Nanobody substitutions against the cation transport regulator ChaB

The target was the cation transport regulator ChaB, possibly a single domain of the protein. Its site was a mostly helical surface, rich in charged side chains, that extended onto neighbouring strands and loops. The binder was a nanobody (VHH), numbered sequentially along its chain rather than by an antibody scheme. Every structure was computed, and every verdict on binding was a prediction from the modelled interface, not a measurement.

Target sequence: MPYKKTDDLPSAVKDNLPDHAQEIYMAAFNNAWEEYRNPEKRRDDASHEETAHRVAWAAVKNKYEKDEETGNWKKKSE

Starting nanobody: QVQLVESGGGLVQVGGSLRLSCVVSGSVFVILAMGWYRQAPGKRREMVADIDFDGDTTYAGSVKGRFTISRDNAKKTSYLQMNNVKPEDTGVYYCRLLSLDDYWGQGTQVTVSS

Co-folded model of the target and the binder:
């Protein structure tokens, strides 16, 4: 299901990502969820939700990385 | 219910090798990442290695080139290969699973002796 605000995101996402990364996660999740709106592609909604979470995680990693010294998430220097 | 079961800890000599395993038991909705953290006596828990669902890895600077994280998706298992161990690698090693919830194992002791 699409998320309307970052407070609605799963607890692991909220607890591990900084605020801006959470915004990226939510936007990417909602976009991936909309792509699977097609009835022909939504035979298994649980499988589609799993995929949307992984797409969202990958989108965060495009902009954020783990700090090797702290283990916290930080913006990439690029 | 989800449980993380670590194994492979124990005593290892300086310069030696040890392989840790972590198996996810129970139903988990999605695996986003798996990782290993460690805590030495009197110190904070620190990240050692992380591997996400698409295979990207991150290592603490102190273990780069010596430790390797890998995973087996079919077995829902992550591995930490520890090579050329040093006294400062001594500590309790915790498996971590990032799903929609954050899960931790109970820890396994690694002791590096001279």
């Amino acid at each position: 299901m699409p998320y309307k605000k970052t407070d609605d995101l799963p607890s692991a996402v909220k607890d591990n990502l900084p605020d801006h990364a959470q915004e990226i996660y939510m936007a990417a999740f909602n976009n991936a969820w909309e792509e699977y709106r097609n009835p022909e592609k939504r035979r298994d909604d649980a499988s589609h939700e799993e995929t949307a979470h992984r797409v969202a995680w990958a989108a965060v990693k495009n902009k954020y990385e783990k700090d090797e010294e702290t283990g916290n998430w930080k913006k990439k220097s690029e | 219910q989800v449980q993380l079961v670590e194994s492979g800890g124990g005593l290892v000599q300086v310069g030696g090798s040890l392989r840790l395993s972590c198996v996810v038991s129970g139903s988990v909705f999605v695996i986003l990442a798996m990782g290993w953290y460690r805590q030495a006596p009197g110190k904070r828990r620190e990240m050692v290695a992380d591997i996400d669902f698409d295979g990207d890895t991150t290592y603490a600077g102190s273990v780069k080139g010596r430790f390797t994280i890998s995973r087996d998706n079919a077995k829902k298992t992550s591995y930490l290969q520890m090579n050329n161990v040093k006294p400062e690698d001594t500590g309790v090693y915790y498996c971590r699973l990032l799903s929609l919830d954050d899960y931790w194992g109970q820890g396994t002791q690694v002791t590096v002796s001279s």

In the starting model, the binder's CDR1 lay along the target helix bearing Glu49, Glu50, His53, Arg54 and Trp57. CDR2 reached target Lys61 and Lys66, CDR3 met target Pro10, Ser11, Ala12 and Asn16, and the framework touched target Lys66 and Glu68. Each mutant was made from, and compared with, the best design so far, called the reference. All substitutions were in the binder.

1. The first mutant combined p.Phe29Leu in CDR1 with p.Phe53Thr in CDR2. Phe29 had rested against target Glu49 and Glu50, and Phe53 against target Arg54 and Trp57. The modelled interaction got stronger, and the mutant became the reference. Leu29 stayed on Glu49, while Thr53 hydrogen-bonded to Arg54. Binder Thr58 and Leu98 gained contact with target Glu68 and Ala12 respectively, but binder residues 30 to 32 lost their contacts with Arg54. Smaller side chains may have suited this charged helix, though neither substitution could be credited alone.

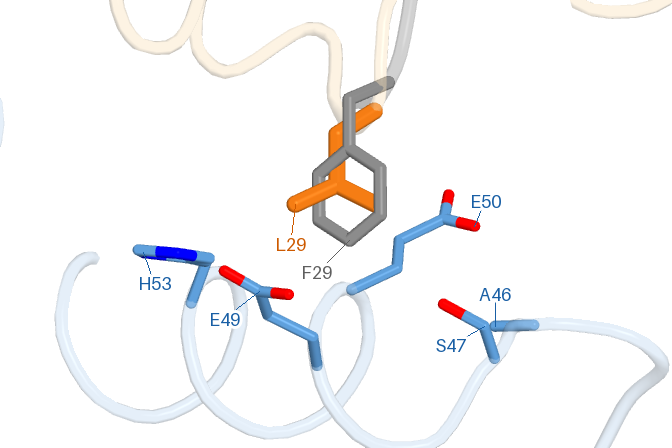
Close-up of p.Phe29Leu near target Glu49, Glu50 and His53, with the old side chain gray, the new one orange and target residues blue. In every panel, a dashed line is a polar contact in that particular model; some don't hold up in repeat predictions, and the text doesn't count them.

2. The substitutions p.Asp52Thr (CDR2) and p.Asp101Ser (CDR3) removed two carboxylates. Asp52 had formed a salt bridge with target Lys61, and Asp101 a hydrogen bond with target Ser11. The modelled interaction was far weaker, and the reference stood. The mutant could not be placed reliably on the target, so the cost of each change was unknown.

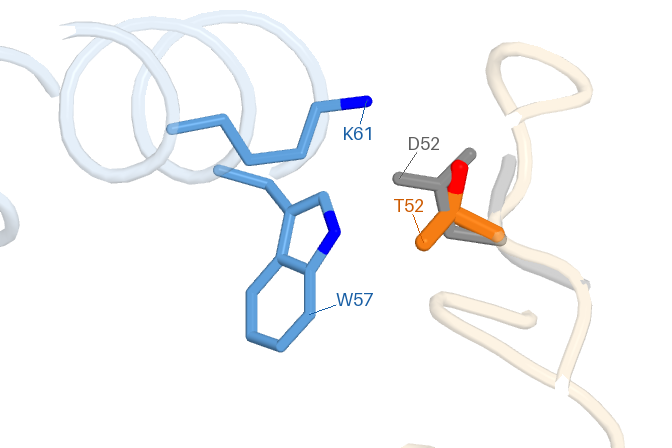
Close-up of p.Asp52Thr, overlaid on the reference pose, with target Trp57 and Lys61.

3. This mutant carried p.Leu32Tyr in CDR1, plus p.Asp101Thr and p.Asp102Gln in CDR3. Leu32 had lain against target Trp57, while the aspartates hydrogen-bonded to target Ser11 and Asn16 respectively. A large drop in the modelled interaction left the reference unchanged. No dependable pose emerged. Tyrosine may have crowded Trp57, or the neutral CDR3 side chains may have been poorer hydrogen-bond acceptors.

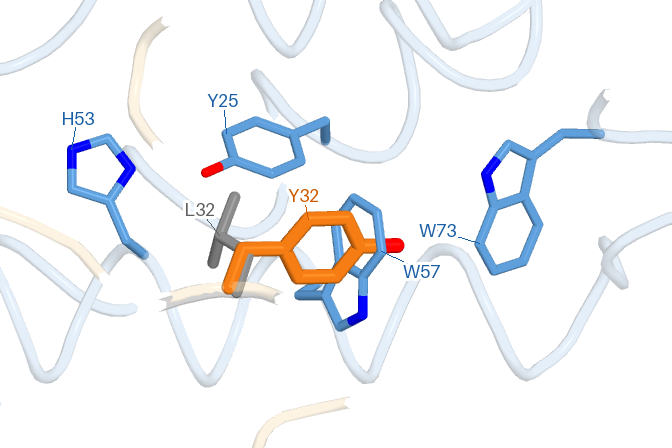
Close-up of p.Leu32Tyr, overlaid on the reference pose, with target Tyr25, His53, Trp57 and Trp73.

4. Here p.Asp56Trp (CDR2) was paired with p.Leu100Asn (CDR3). Asp56 had formed a salt bridge with target Lys61. Leu100 had nestled against target Pro10 and His53, its backbone hydrogen-bonded to that of target Ala12. The modelled interaction weakened greatly, and the pair was dropped. With no trustworthy pose, both a lost charge pair and a poorer fit at position 100 were possible causes.

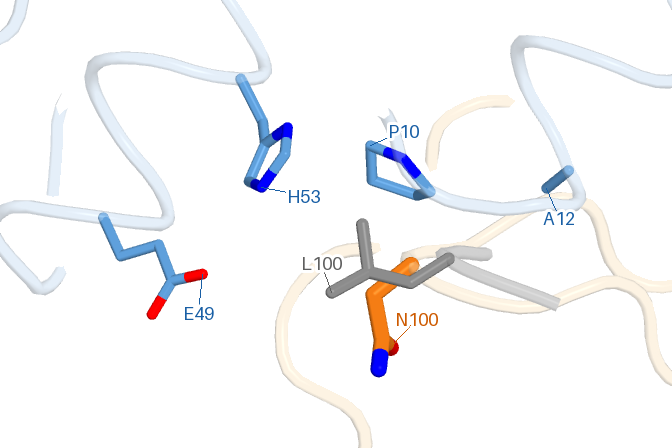
Close-up of p.Leu100Asn with target Pro10, Ala12, Glu49 and His53.

5. Two CDR2 aspartates were replaced by p.Asp50Leu and p.Asp56Ser. They had formed salt bridges with target Lys66 and Lys61 respectively. The result was a much weaker modelled interaction, and the reference was kept. The binder's position became uncertain, plausibly because neither leucine nor serine could balance a lysine's positive charge.

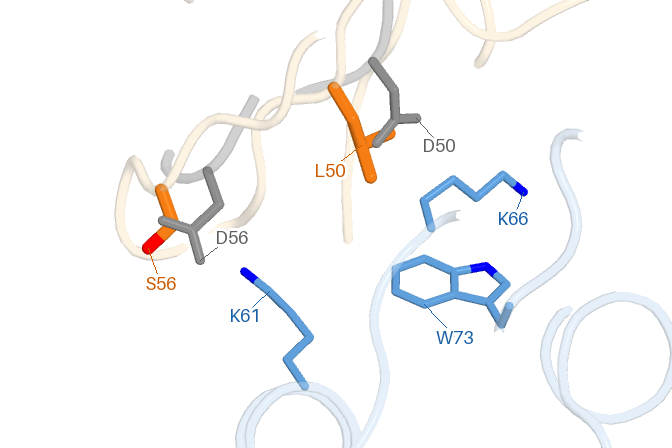
Close-up of p.Asp50Leu and p.Asp56Ser with target Lys61, Lys66 and Trp73.

6. Three leucines changed together through p.Leu29Gly, p.Leu32Tyr and p.Leu100Ala. They had touched target Glu49, Trp57 and the Pro10/His53 patch, in that order. The modelled interaction fell sharply, and none was retained. No convincing complex was predicted. Glycine and alanine offered little surface for packing, and tyrosine again added bulk near Trp57, but these effects could not be separated.

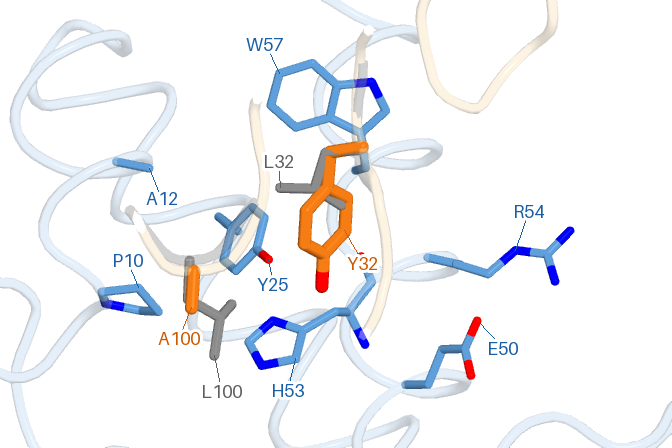
Close-up of p.Leu32Tyr and p.Leu100Ala, overlaid on the reference pose, with target Pro10, Ala12, His53 and Trp57.

7. In CDR3, p.Arg96Asp accompanied p.Leu98Val. Arg96 had hydrogen-bonded to target Asn16 while lying near the like charge of target Lys66, and Leu98 had contacted target Ala12 and Trp57. The modelled interaction became far weaker, so the reference stayed. The pose was unresolved. Any relief of charge repulsion may have been outweighed by shortening side chains that had reached Asn16 and Trp57.

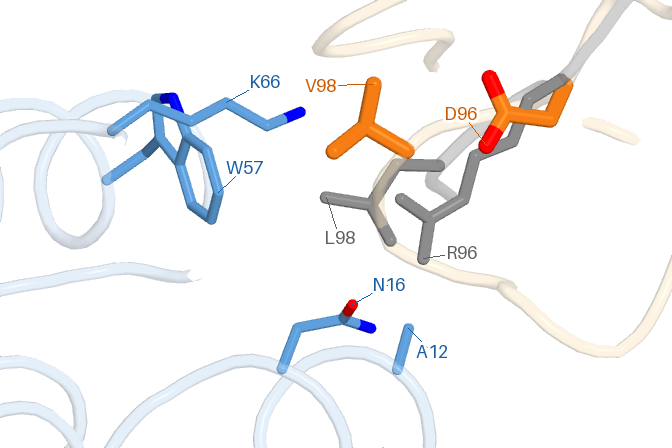
Close-up of p.Leu98Val and p.Arg96Asp, overlaid on the reference pose, with target Ala12, Asn16, Trp57 and Lys66.

8. The substitutions p.Thr53Leu (CDR2) and p.Ser99Ile (CDR3) introduced two hydrophobic side chains. Thr53 had hydrogen-bonded to target Arg54, whereas Ser99 only grazed target Ala12. This pair weakened the modelled interaction greatly and was set aside. No reliable pose was found. Leucine's side chain could not hydrogen-bond to the arginine, although Ile99 might equally have disturbed CDR3.

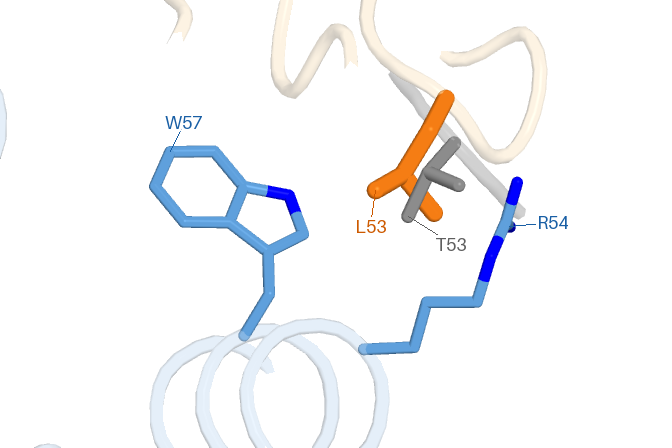
Close-up of p.Thr53Leu with target Arg54 and Trp57.

9. The single substitution p.Val30Ser altered a CDR1 residue that sat against target Glu50 and His53. The modelled interaction was much weaker, and valine stayed. This change alone left the binder without a well-defined placement, suggesting that valine's branched, nonpolar surface mattered even on so charged a helix.

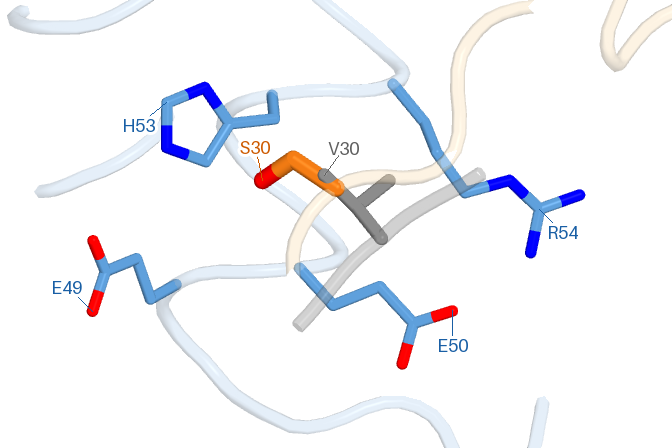
Close-up of p.Val30Ser, overlaid on the reference pose, with target Glu49, Glu50, His53 and Arg54.

10. In CDR1, p.Ala33Gln lengthened a residue that had no consistent contact with the target. The modelled interaction strengthened, making this mutant the reference. Gln33 hydrogen-bonded to target Lys66. Binder Val30 regained target Arg54, while framework Met47 lost its contact with Lys66. The long, polar side chain probably reached partners that alanine could not.

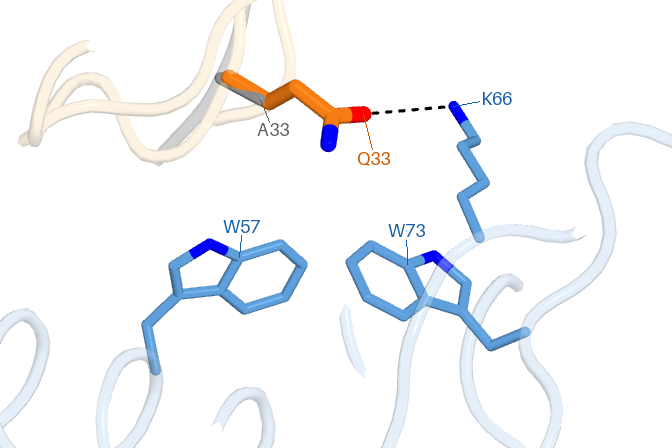
Close-up of p.Ala33Gln with target Trp57, Lys66 and Trp73.

11. This mutant joined p.Leu29Trp, p.Gln33Asn and p.Asp101Ser. Leu29 had touched target Glu49, and Gln33 and Asp101 had hydrogen-bonded to target Lys66 and Ser11 respectively. A far weaker modelled interaction followed, and the reference held. The complex could not be modelled with confidence. Extra bulk at 29, shorter reach at 33 and the lost carboxylate at 101 were all candidate explanations.

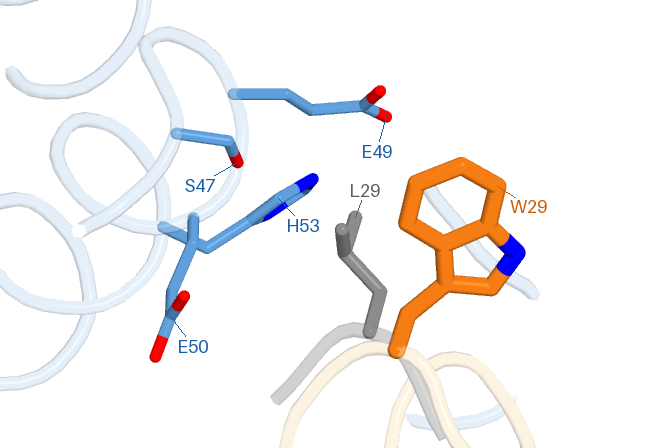
Close-up of p.Leu29Trp, overlaid on the reference pose, with target Ser47, Glu49, Glu50 and His53.

12. One CDR2 substitution, p.Tyr59Trp, came with p.Leu100Val and p.Asp102Met in CDR3. Tyr59 had brushed target Glu68, Leu100 had contacted target Pro10, His53 and the Ala12 backbone, and Asp102 had hydrogen-bonded to target Asn16. The modelled interaction weakened markedly, and the mutant was discarded. Trp59 remained peripheral and Val100 kept leucine's contacts, but Met102 hardly met Asn16, and binder Gln33 lost its bond to target Lys66. The two missing hydrogen bonds offered the likeliest explanation.

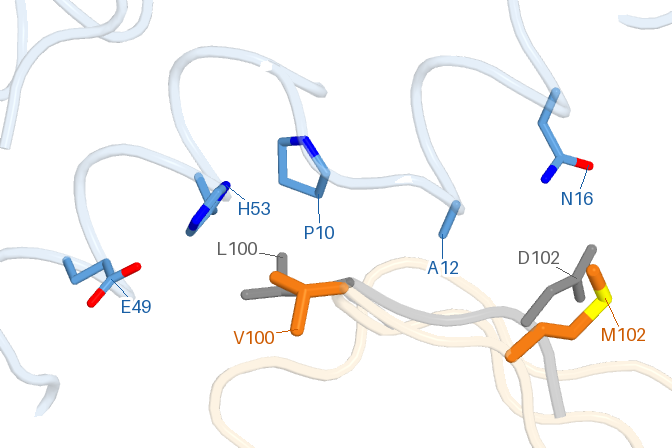
Close-up of p.Leu100Val and p.Asp102Met with target Pro10, Ala12, Asn16 and His53.

13. The CDR2 substitutions p.Asp52Gly and p.Thr53Glu were combined with p.Leu100Thr in CDR3. Asp52 had formed a salt bridge with target Lys61, and Thr53 by now only skimmed target Arg54 and Trp57. Leu100 had contacted target Pro10, His53 and the Ala12 backbone. The modelled interaction grew stronger, and all three entered the reference. Glu53 formed salt bridges with target Arg43 and Arg54, Thr100 preserved leucine's contacts, and Gly52 scarcely touched Lys61. Binder Gln33 traded its bond to target Lys66 for hydrogen bonds to Trp57 and Lys61, also resting against Trp57, while binder Leu98 left target Ala12. The new charge pairs plausibly helped, and glycine may have made room for Gln33, but no substitution was isolated.

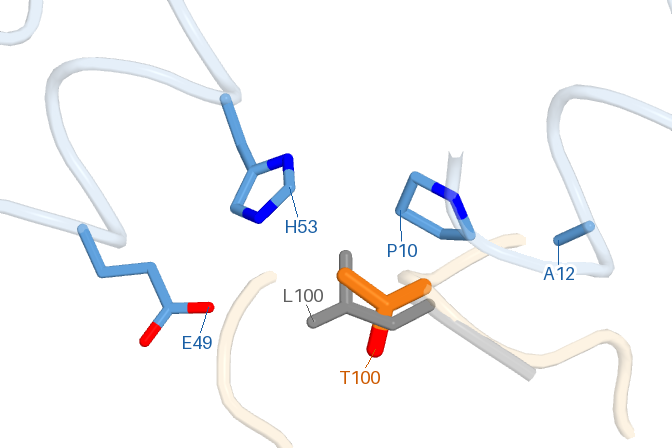
Close-up of p.Leu100Thr with target Pro10, Ala12, Glu49 and His53.

14. With p.Thr100Glu, a negative charge entered CDR3 where threonine had lain against target Pro10 and His53 and shared a backbone hydrogen bond with target Ala12. The modelled interaction got far weaker, so threonine remained. No credible pose resulted. A long, charged side chain probably suited this patch poorly, especially with target Glu49 nearby.

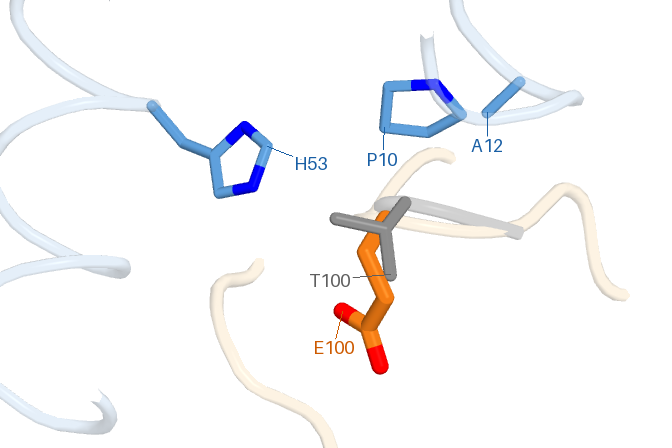
Close-up of p.Thr100Glu with target Pro10, Ala12 and His53.

15. The substitution p.Thr100Asn placed a neutral amide at the same position, where threonine contacted target Pro10, His53 and Ala12. The modelled interaction was weaker, and the reference was unchanged. Asn100 only brushed target Pro10, Ser11 and Ala12. Binder Leu98 and Asp102 gained some packing nearby, but hydrogen bonds from binder Gln33 to target Lys61 and binder Asp102 to target Asn16 disappeared. Lacking a methyl group, asparagine may have seated the loop less well.

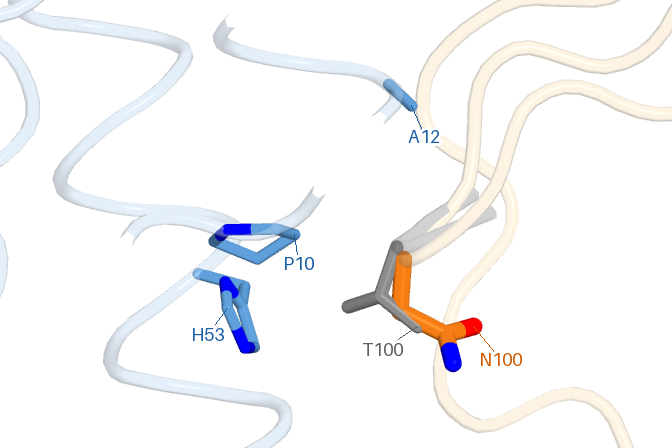
Close-up of p.Thr100Asn with target Pro10, Ala12 and His53.

16. Each CDR received one substitution: p.Leu29Phe, p.Thr58Glu and p.Asp102Thr. Leu29 had leaned on target Glu49 and Glu50, Thr58 had touched target Lys66 and Glu68, and Asp102 had hydrogen-bonded to target Asn16. The modelled interaction declined steeply, and none was carried forward. The pose was uncertain. Possible causes included repulsion between binder Glu58 and target Glu68, loss of the Asn16 bond, and the ring at 29.

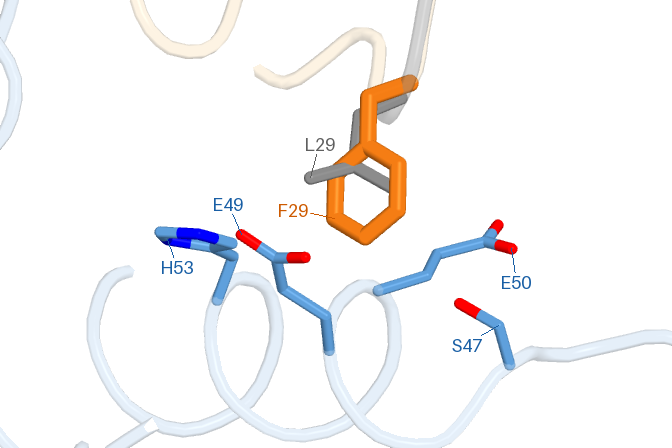
Close-up of p.Leu29Phe, overlaid on the reference pose, with target Ser47, Glu49, Glu50 and His53.

17. In CDR2, p.Asp54Gly removed a side chain that had formed a salt bridge with target Lys61. The modelled interaction was essentially unchanged, and the reference kept aspartate. Gly54 made no lasting contact. The bridge may have been dispensable because binder Asp56 and Gln33 also engaged that lysine.

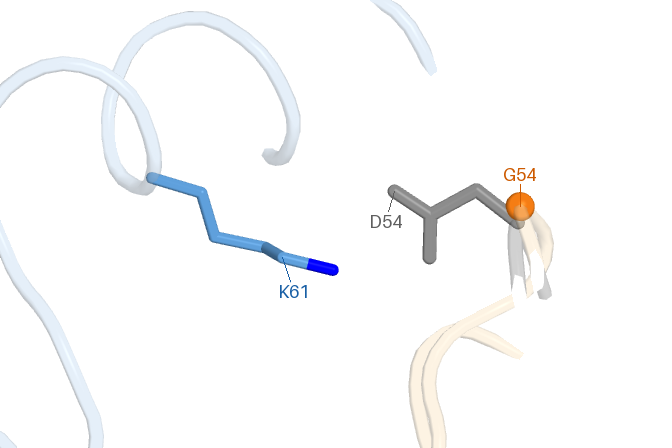
Close-up of p.Asp54Gly with target Lys61.

18. On its own, p.Leu29Phe restored the starting residue where leucine touched target Glu49 and Glu50. The modelled interaction weakened, and leucine was retained. Phe29 kept both contacts and added target His53, but binder Val30 lost its contact with that histidine. The ring may have displaced a more useful neighbour.

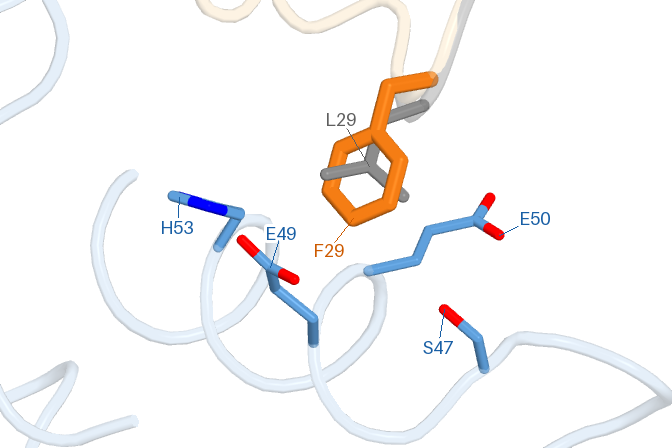
Close-up of p.Leu29Phe with target Ser47, Glu49, Glu50 and His53.

19. The substitution p.Thr100Trp put a large aromatic side chain where threonine met target Pro10, His53 and the Ala12 backbone. A much weaker modelled interaction left the reference in place. No reliable pose was obtained, probably because the indole was too bulky for the space.

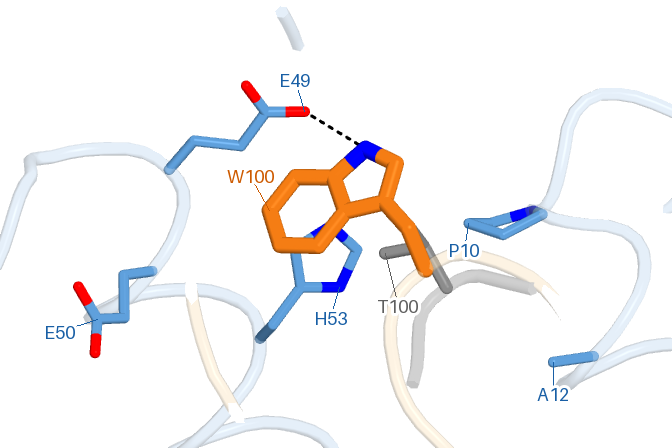
Close-up of p.Thr100Trp with target Pro10, Ala12, Glu49, Glu50 and His53.

The best design overall was mutant 13, which differed from the start by p.Phe29Leu, p.Ala33Gln, p.Asp52Gly, p.Phe53Glu and p.Leu100Thr. Its interface was confidently predicted, and its modelled interaction was far stronger than that of the starting nanobody.

Final nanobody: QVQLVESGGGLVQVGGSLRLSCVVSGSVLVILQMGWYRQAPGKRREMVADIGEDGDTTYAGSVKGRFTISRDNAKKTSYLQMNNVKPEDTGVYYCRLLSTDDYWGQGTQVTVSS

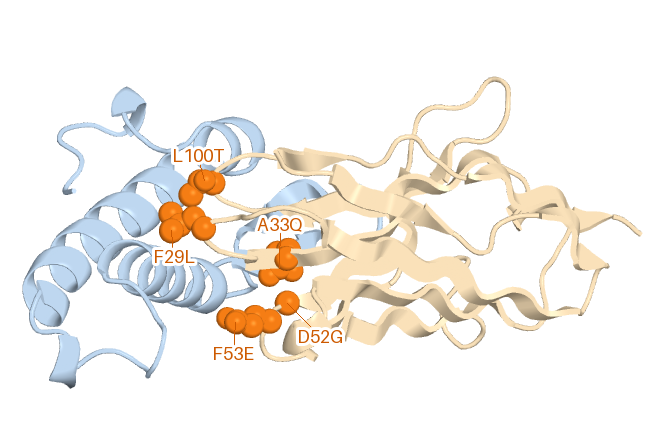
The whole final complex, with the target pale blue, the binder pale orange and side chains that differ from the start as orange spheres.

Against the target's Glu49 to Trp57 helix, the predictions favored modest aliphatic side chains: leucine over phenylalanine at binder position 29, and valine over serine at 30. Binder Leu32 and Leu98 covered Trp57, though neither was varied alone. At 33 they favored glutamine over alanine, giving a polar group that could reach target Trp57, Lys61 or Lys66. At 100, beside target Pro10 and His53, they favored a compact side chain with some nonpolar surface, such as threonine or leucine, and disfavored asparagine, glutamate and tryptophan.

The preferred design met the target's basic residues with acids: binder Glu53 at Arg43 and Arg54, Asp56 at Lys61, and Asp50 near Lys66. Not every bridge was needed, since Asp54 could become glycine at little predicted cost and Asp52 was absent from the best design. Binder Arg96, Asp101 and Asp102 hydrogen-bonded to target Ser11 or Asn16, while framework Tyr37, Met47 and Lys64 engaged target Lys66 or Glu68. The predictions favored keeping the acids at 50, 56, 101 and 102, although that evidence came only from combined substitutions, and avoiding bulky aromatics at 29, 100 and, less certainly, 32.